# Single edits to an antibody Fv against the ISSpnII transposase

The target was the ISSpnII transposase from Streptococcus downei MFe28, possibly a single domain of it: MKFTQKMLSELKQAQKDSFLSRFHRRIQAVYFRAQKKTYKEIKELLDLPHDTVWRLVKMYEKEGLSALITEIEAVADALT

The starting Fv, with its heavy chain (HC) and light chain (LC) each numbered sequentially, was: VH: EVKLVESEGGLVQPGSSMKFSCTASGFTFSDYWMAWVRQVPGKGLEWVANINKNGSYTDYLDSLKSRFIISRDNAKNILYLQMSSLKSEDTATYYCARTNGGTTMDYWGQGTTLTVSS VL: DIVMTQSQKFMSTSVGDRVSVTCKASQNVRFLLAWYQQKPGQSPKALIYSGTNRDSGVPDRFTGSGSGTDFTLTINNVQSEDLAYFCQQYYNRRPTFGGGTKLEIK

All structures and outcomes described here were predicted by computation, and none was measured.

Step 1. With LC F31→L, the Fv was predicted to bind far more weakly than the starting design, which remained the current lead. The phenylalanine, in CDR-L1, had rested against target E10, Q13, A14 and L65. The leucine variant could not be placed reliably on the target, suggesting that a broad, flat ring was needed to span these helical residues.

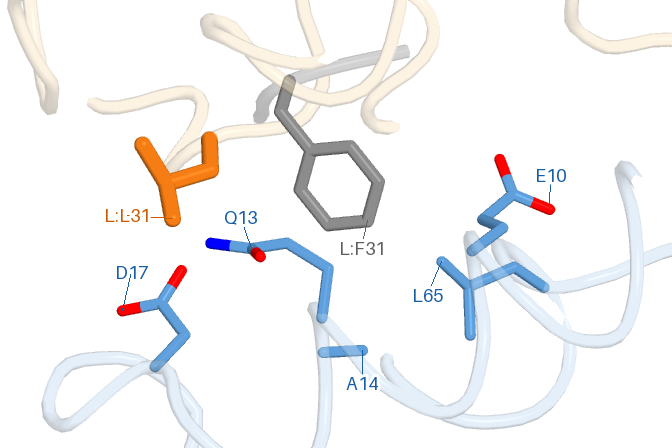
LC F31→L, with the old side chain in gray, the new one in orange and target E10, Q13, A14, D17 and L65 in blue. Throughout, dashed lines are the polar contacts of just the one model drawn; the description keeps to bonds found in a majority of the models.

Step 2. HC K53→L, in CDR-H2, came out ahead in the prediction and became the current lead. Leucine kept the contact with target K2 but gave up a hydrogen bond to its backbone. Elsewhere, HC Y32 met target T4, HC D106 formed a salt bridge with target K6, and HC W33 left target E61. LC S50 exchanged a hydrogen bond to target E10 for one from its own backbone to target Q13. Removing a positive charge beside target K2 may have helped, as may these wider adjustments.

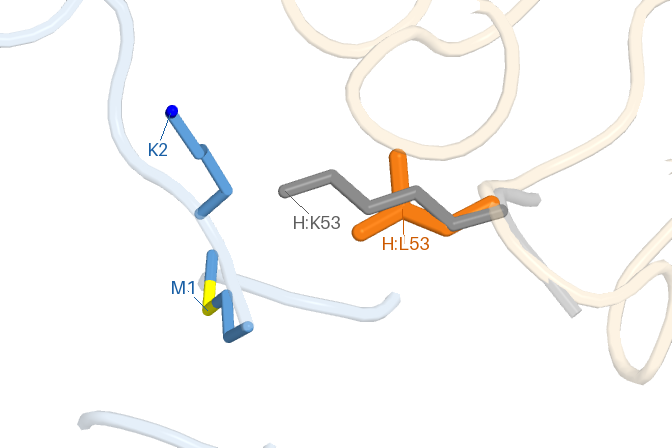
HC K53→L, shown with target M1 and K2.

Step 3. LC R93→D fell far behind the current lead in the prediction and was discarded. The CDR-L3 arginine had donated hydrogen bonds to the backbone of target Y60 and E61 while lying against target E63. Aspartate could not donate those bonds, and it brought a negative charge close to that of E63. Both effects probably contributed.

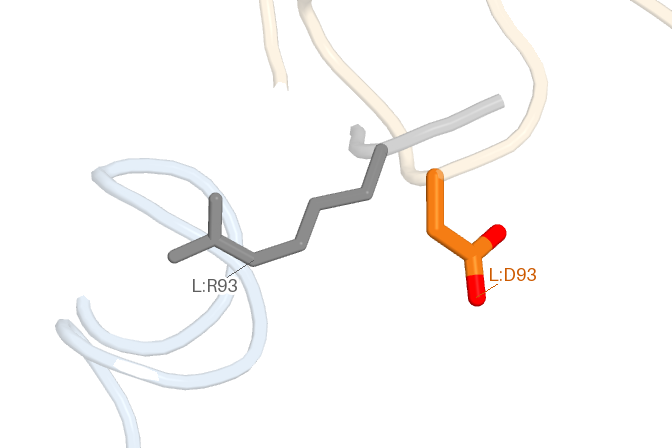
LC R93→D, with the old binder superimposed on the new pose and no target residue near enough to be drawn.

Step 4. Weaker binding was predicted for LC F31→Y, and the edit was not kept. Tyrosine still touched target Q13 and A14 but lost the contacts that phenylalanine had made with target E10 and L65. The ring apparently preserved part of the fit, while the added hydroxyl may have been too bulky or too polar for this partly hydrophobic site.

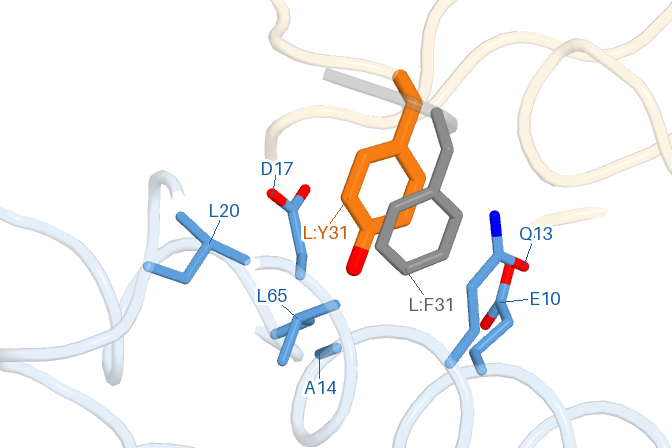
LC F31→Y, shown with target E10, Q13, A14, D17, L20 and L65.

Step 5. LC R30→Y, in CDR-L1, came out about level in the prediction, so arginine stayed. Arginine had touched target L20, whereas tyrosine also reached target F19 and I69, and LC Y91 gained a hydrogen bond between its backbone and that of target S66. An aromatic ring was chemically suited to this hydrophobic patch, but the wider contact brought no evident advantage.

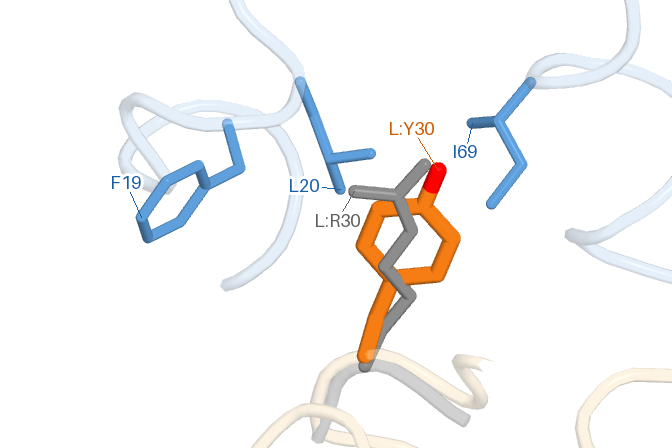
LC R30→Y, shown with target F19, L20 and I69.

Step 6. The LC D55→W variant was predicted to bind far more weakly and was set aside. The CDR-L2 aspartate had formed a salt bridge with target K6, whereas tryptophan merely lay against that lysine. The bridge from HC D106 to the same lysine also disappeared, although HC T104 gained a hydrogen bond to it. Neutral contacts seemed a poor substitute for charge pairing here.

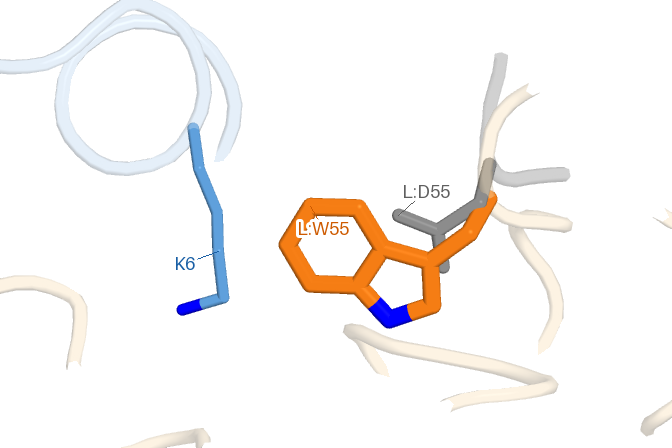
LC D55→W, shown with target K6.

Step 7. HC N100→P, in CDR-H3, came out far behind in the prediction and was not carried forward. Asparagine had hydrogen-bonded to target T4 and touched both T4 and K6; proline retained only a nonpolar contact with T4. The salt bridge between HC D106 and target K6 was also among the losses. Proline offered no hydrogen-bond donor, and its rigid ring may have reshaped the loop.

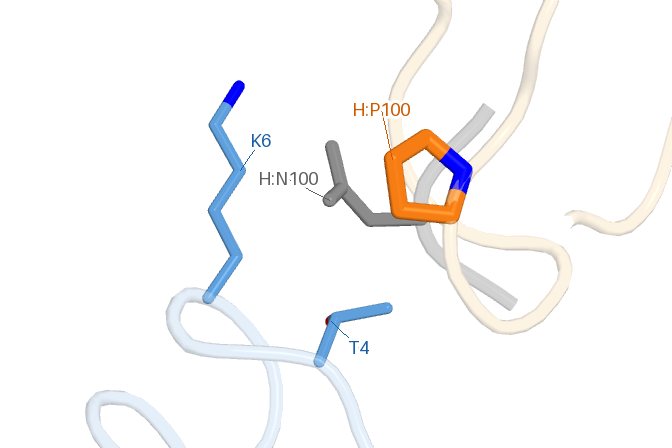
HC N100→P, shown with target T4 and K6.

Step 8. Predicted binding was essentially unchanged by HC L53→F, and the current lead kept its leucine. The larger ring lay against target M1 instead of K2, with no other contacts altered. This CDR-H2 position, facing the start of the target chain, appeared to accept either an aliphatic or an aromatic hydrophobic side chain.

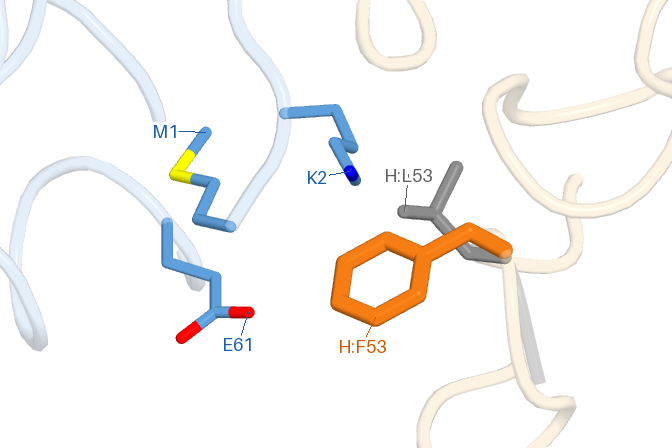
HC L53→F, shown with target M1, K2 and E61.

Step 9. The framework edit LC Y49→S came out behind in the prediction and was dropped. Tyrosine had lain against target K6, which the short serine scarcely reached. HC D106 lost its salt bridge to that lysine, and the LC S50 backbone lost its hydrogen bond to target Q13. The ring may have helped hold the long lysine side chain near its acidic partners.

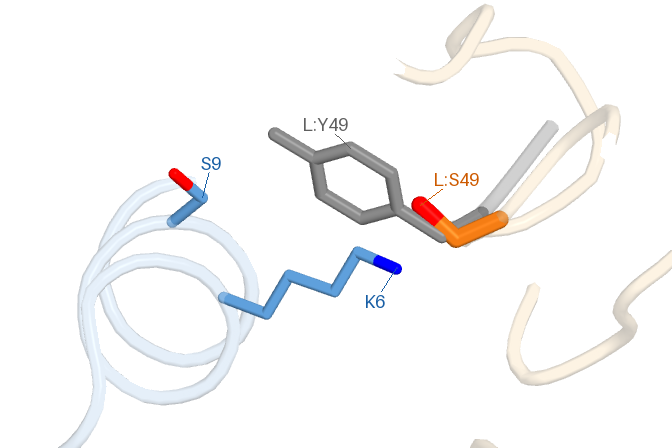
LC Y49→S, shown with target K6 and S9.

Step 10. HC Y32→F, in CDR-H1, was predicted to bind about as tightly as the current lead and was not adopted. Phenylalanine rested on target T4 as tyrosine had done, and the other contacts were undisturbed. The ring therefore seemed sufficient for this contact, with little contribution from the hydroxyl.

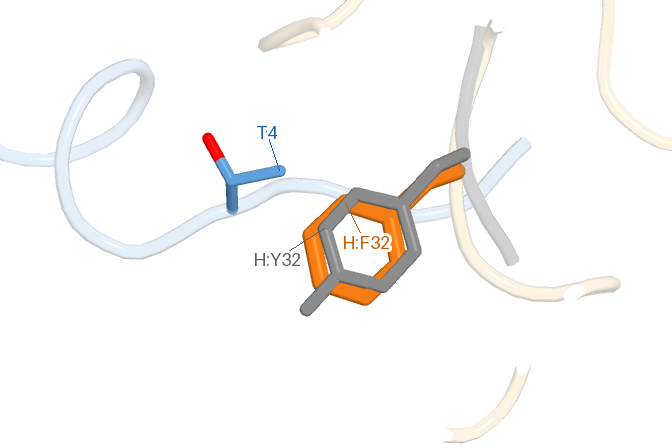
HC Y32→F, shown with target T4.

Step 11. For LC F31→V, the prediction was much weaker binding, and phenylalanine was retained. No dependable arrangement of the complex emerged, so new contacts could not be assigned. The short, branched valine probably could not cover target E10, Q13, A14 and L65 as the ring had, in keeping with the leucine result in step 1.

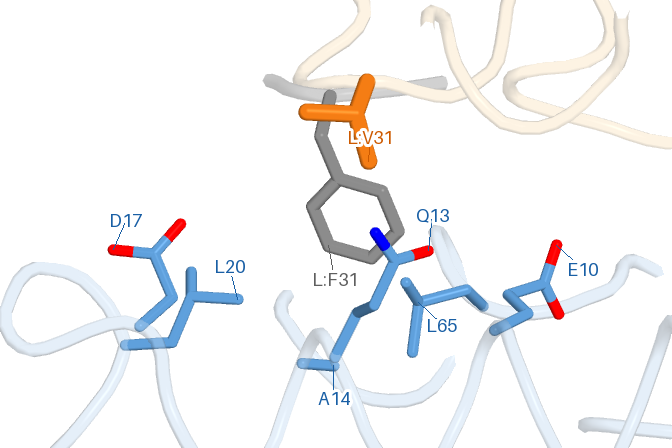
LC F31→V, shown with target E10, Q13, A14, D17, L20 and L65.

Step 12. LC Y49→K left the design far behind in the prediction and was rejected. The position of this variant on the target was uncertain, so any explanation rested on the earlier structure. There, the edit would have removed the ring lying against target K6, as serine had, and also set a positive charge beside that lysine. Repulsion could account for the larger penalty.

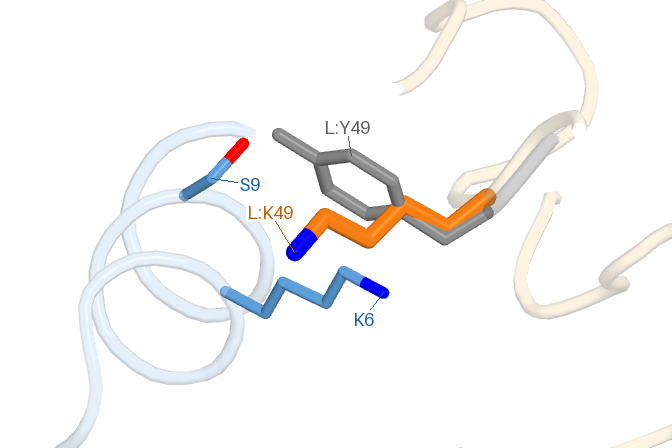
LC Y49→K, superimposed on the earlier design's pose and shown with target K6 and S9.

Step 13. HC D31→W, in CDR-H1, made no clear difference to predicted binding, and aspartate stayed. Tryptophan maintained contact with target K2 but could not form the salt bridge that aspartate had made with it. The LC S50 backbone also lost its bond to target Q13. Either the bridge contributed little or the large ring made up for it.

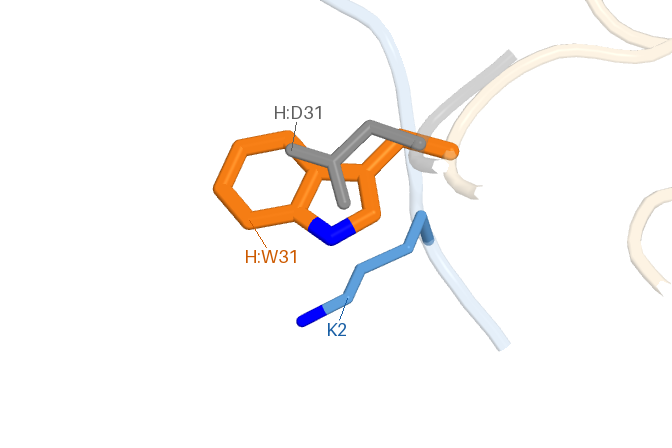
HC D31→W, shown with target K2.

Step 14. With LC L32→D, in CDR-L1, the design was predicted to bind far more weakly, and the current lead stood. Leucine had made a hydrophobic contact with target L65, whereas the aspartate variant yielded no trustworthy binding geometry. Burying a carboxylate against that leucine, in the neighbourhood of target E10, would probably have been costly.

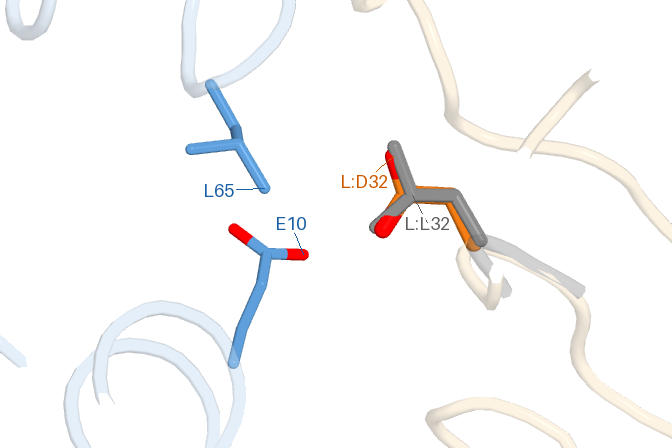
LC L32→D, superimposed on the earlier design's pose and shown with target E10 and L65.

Step 15. LC N53→D, in CDR-L2, came out behind in the prediction and was not kept. Both side chains only grazed target S9 and Q13, so their direct contacts did not explain the result. The effect may have been indirect, since HC D106 lost its salt bridge with target K6 and the LC S50 backbone lost its bond to target Q13.

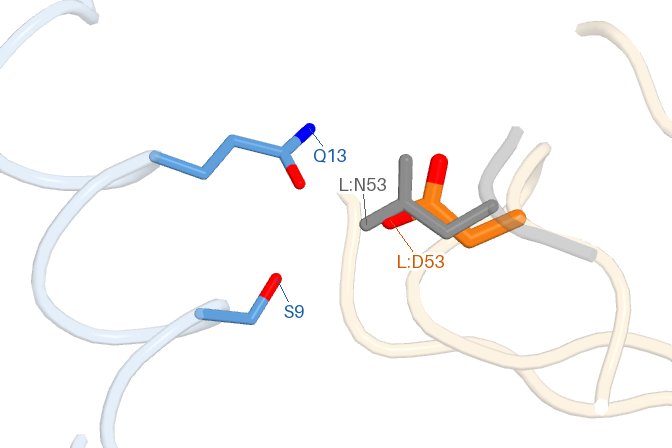
LC N53→D, shown with target S9 and Q13.

Step 16. The LC S50→A variant was predicted to bind more tightly and became the current lead, with HC L53 still in place. The hydrogen bond from this CDR-L2 position to target Q13 survived, since it came from the backbone. Neighbouring LC Y49 now touched and hydrogen-bonded to target S9, while HC N100 lost its close packing against target T4. The serine hydroxyl had made no bond to the target in the preceding lead, and removing it may have let the loop settle better against the helix.

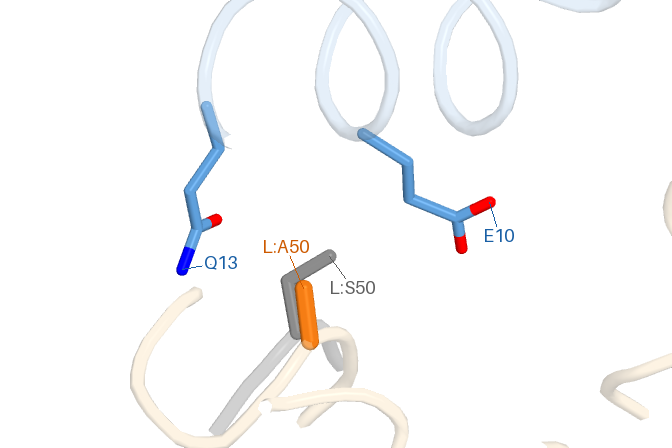
LC S50→A, shown with target E10 and Q13.

Step 17. LC R93→K came out ahead in the prediction and was added to the current lead. Arginine had been hydrogen-bonded to the backbone of target Y60, E61 and K62. Lysine kept only the bond to E61 but still lay against target K62 and E63, and elsewhere HC D31 lost its salt bridge with target K2. These contacts did not explain the gain. Unlike aspartate in step 3, however, lysine preserved a positive charge beside this acidic stretch.

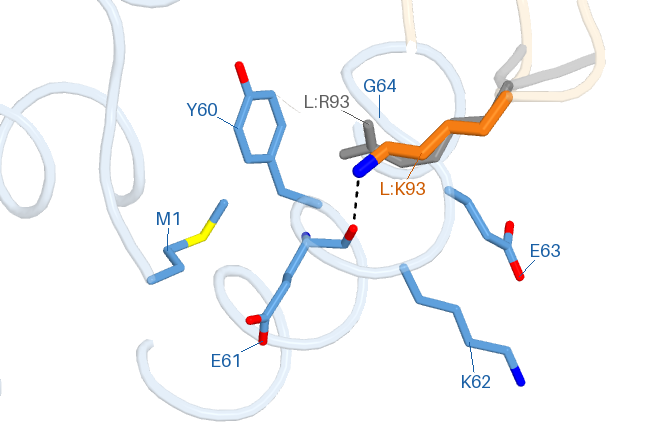
LC R93→K, shown with target M1, Y60, E61, K62, E63 and G64.

Step 18. LC Y91→F, in CDR-L3, finished roughly even with the current lead in the prediction and was not taken up. Both residues rested against target S66 and hydrogen-bonded to it through their own backbone. Neither interaction required the tyrosine hydroxyl, which probably explained why its removal was tolerated.

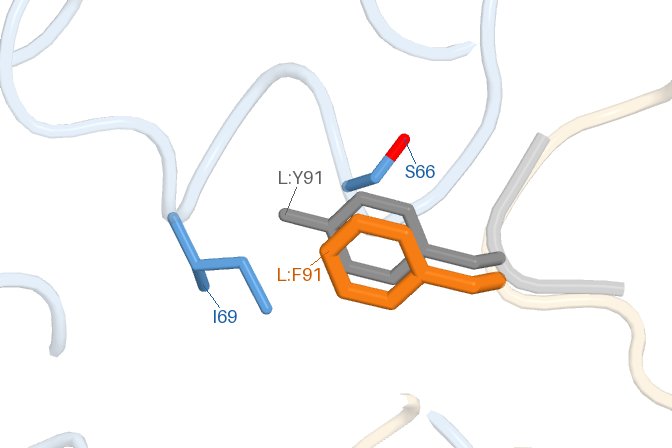
LC Y91→F, shown with target S66 and I69.

The best design overall carried HC K53→L, LC S50→A and LC R93→K. It was predicted to bind far more tightly than the starting Fv, and its interface was modelled with confidence.

Its sequence was: VH: EVKLVESEGGLVQPGSSMKFSCTASGFTFSDYWMAWVRQVPGKGLEWVANINLNGSYTDYLDSLKSRFIISRDNAKNILYLQMSSLKSEDTATYYCARTNGGTTMDYWGQGTTLTVSS VL: DIVMTQSQKFMSTSVGDRVSVTCKASQNVRFLLAWYQQKPGQSPKALIYAGTNRDSGVPDRFTGSGSGTDFTLTINNVQSEDLAYFCQQYYNKRPTFGGGTKLEIK

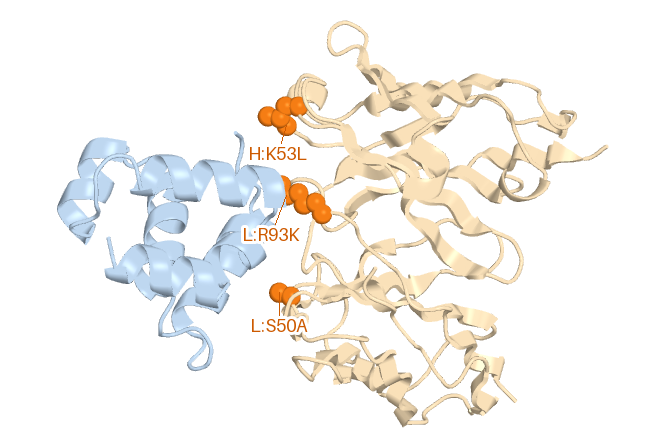
The whole final complex, with the target in pale blue, the binder in pale orange and the side chains that differ from the start as orange spheres.

Against this target, the predictions favored a hydrophobic anchor in CDR-L1, with LC F31 spanning target E10, Q13, A14 and L65, and LC L32 also meeting L65. Around target K6 they favored an acidic partner at LC D55, an aromatic ring at LC Y49 and a polar side chain at HC N100 able to hydrogen-bond to target T4. Near target E61 to E63 they favored a positive charge at LC position 93, with lysine ahead of arginine. Alanine was preferred to serine at LC position 50, neutral asparagine to aspartate at LC position 53, and a hydrophobic residue to lysine at HC position 53. LC Y90 hydrogen-bonded to target E10 in both the starting and final designs, but its importance was not tested.

Introducing aromatic rings at LC R30 or HC D31, or removing the hydroxyl from HC Y32 or LC Y91, made little predicted difference. The changes to avoid, according to the predictions, were shrinking LC F31 or giving it a hydroxyl, putting an acid at LC L32 or a proline at HC N100, taking the ring or the acid away from target K6, and placing a like charge beside target K6 or E63.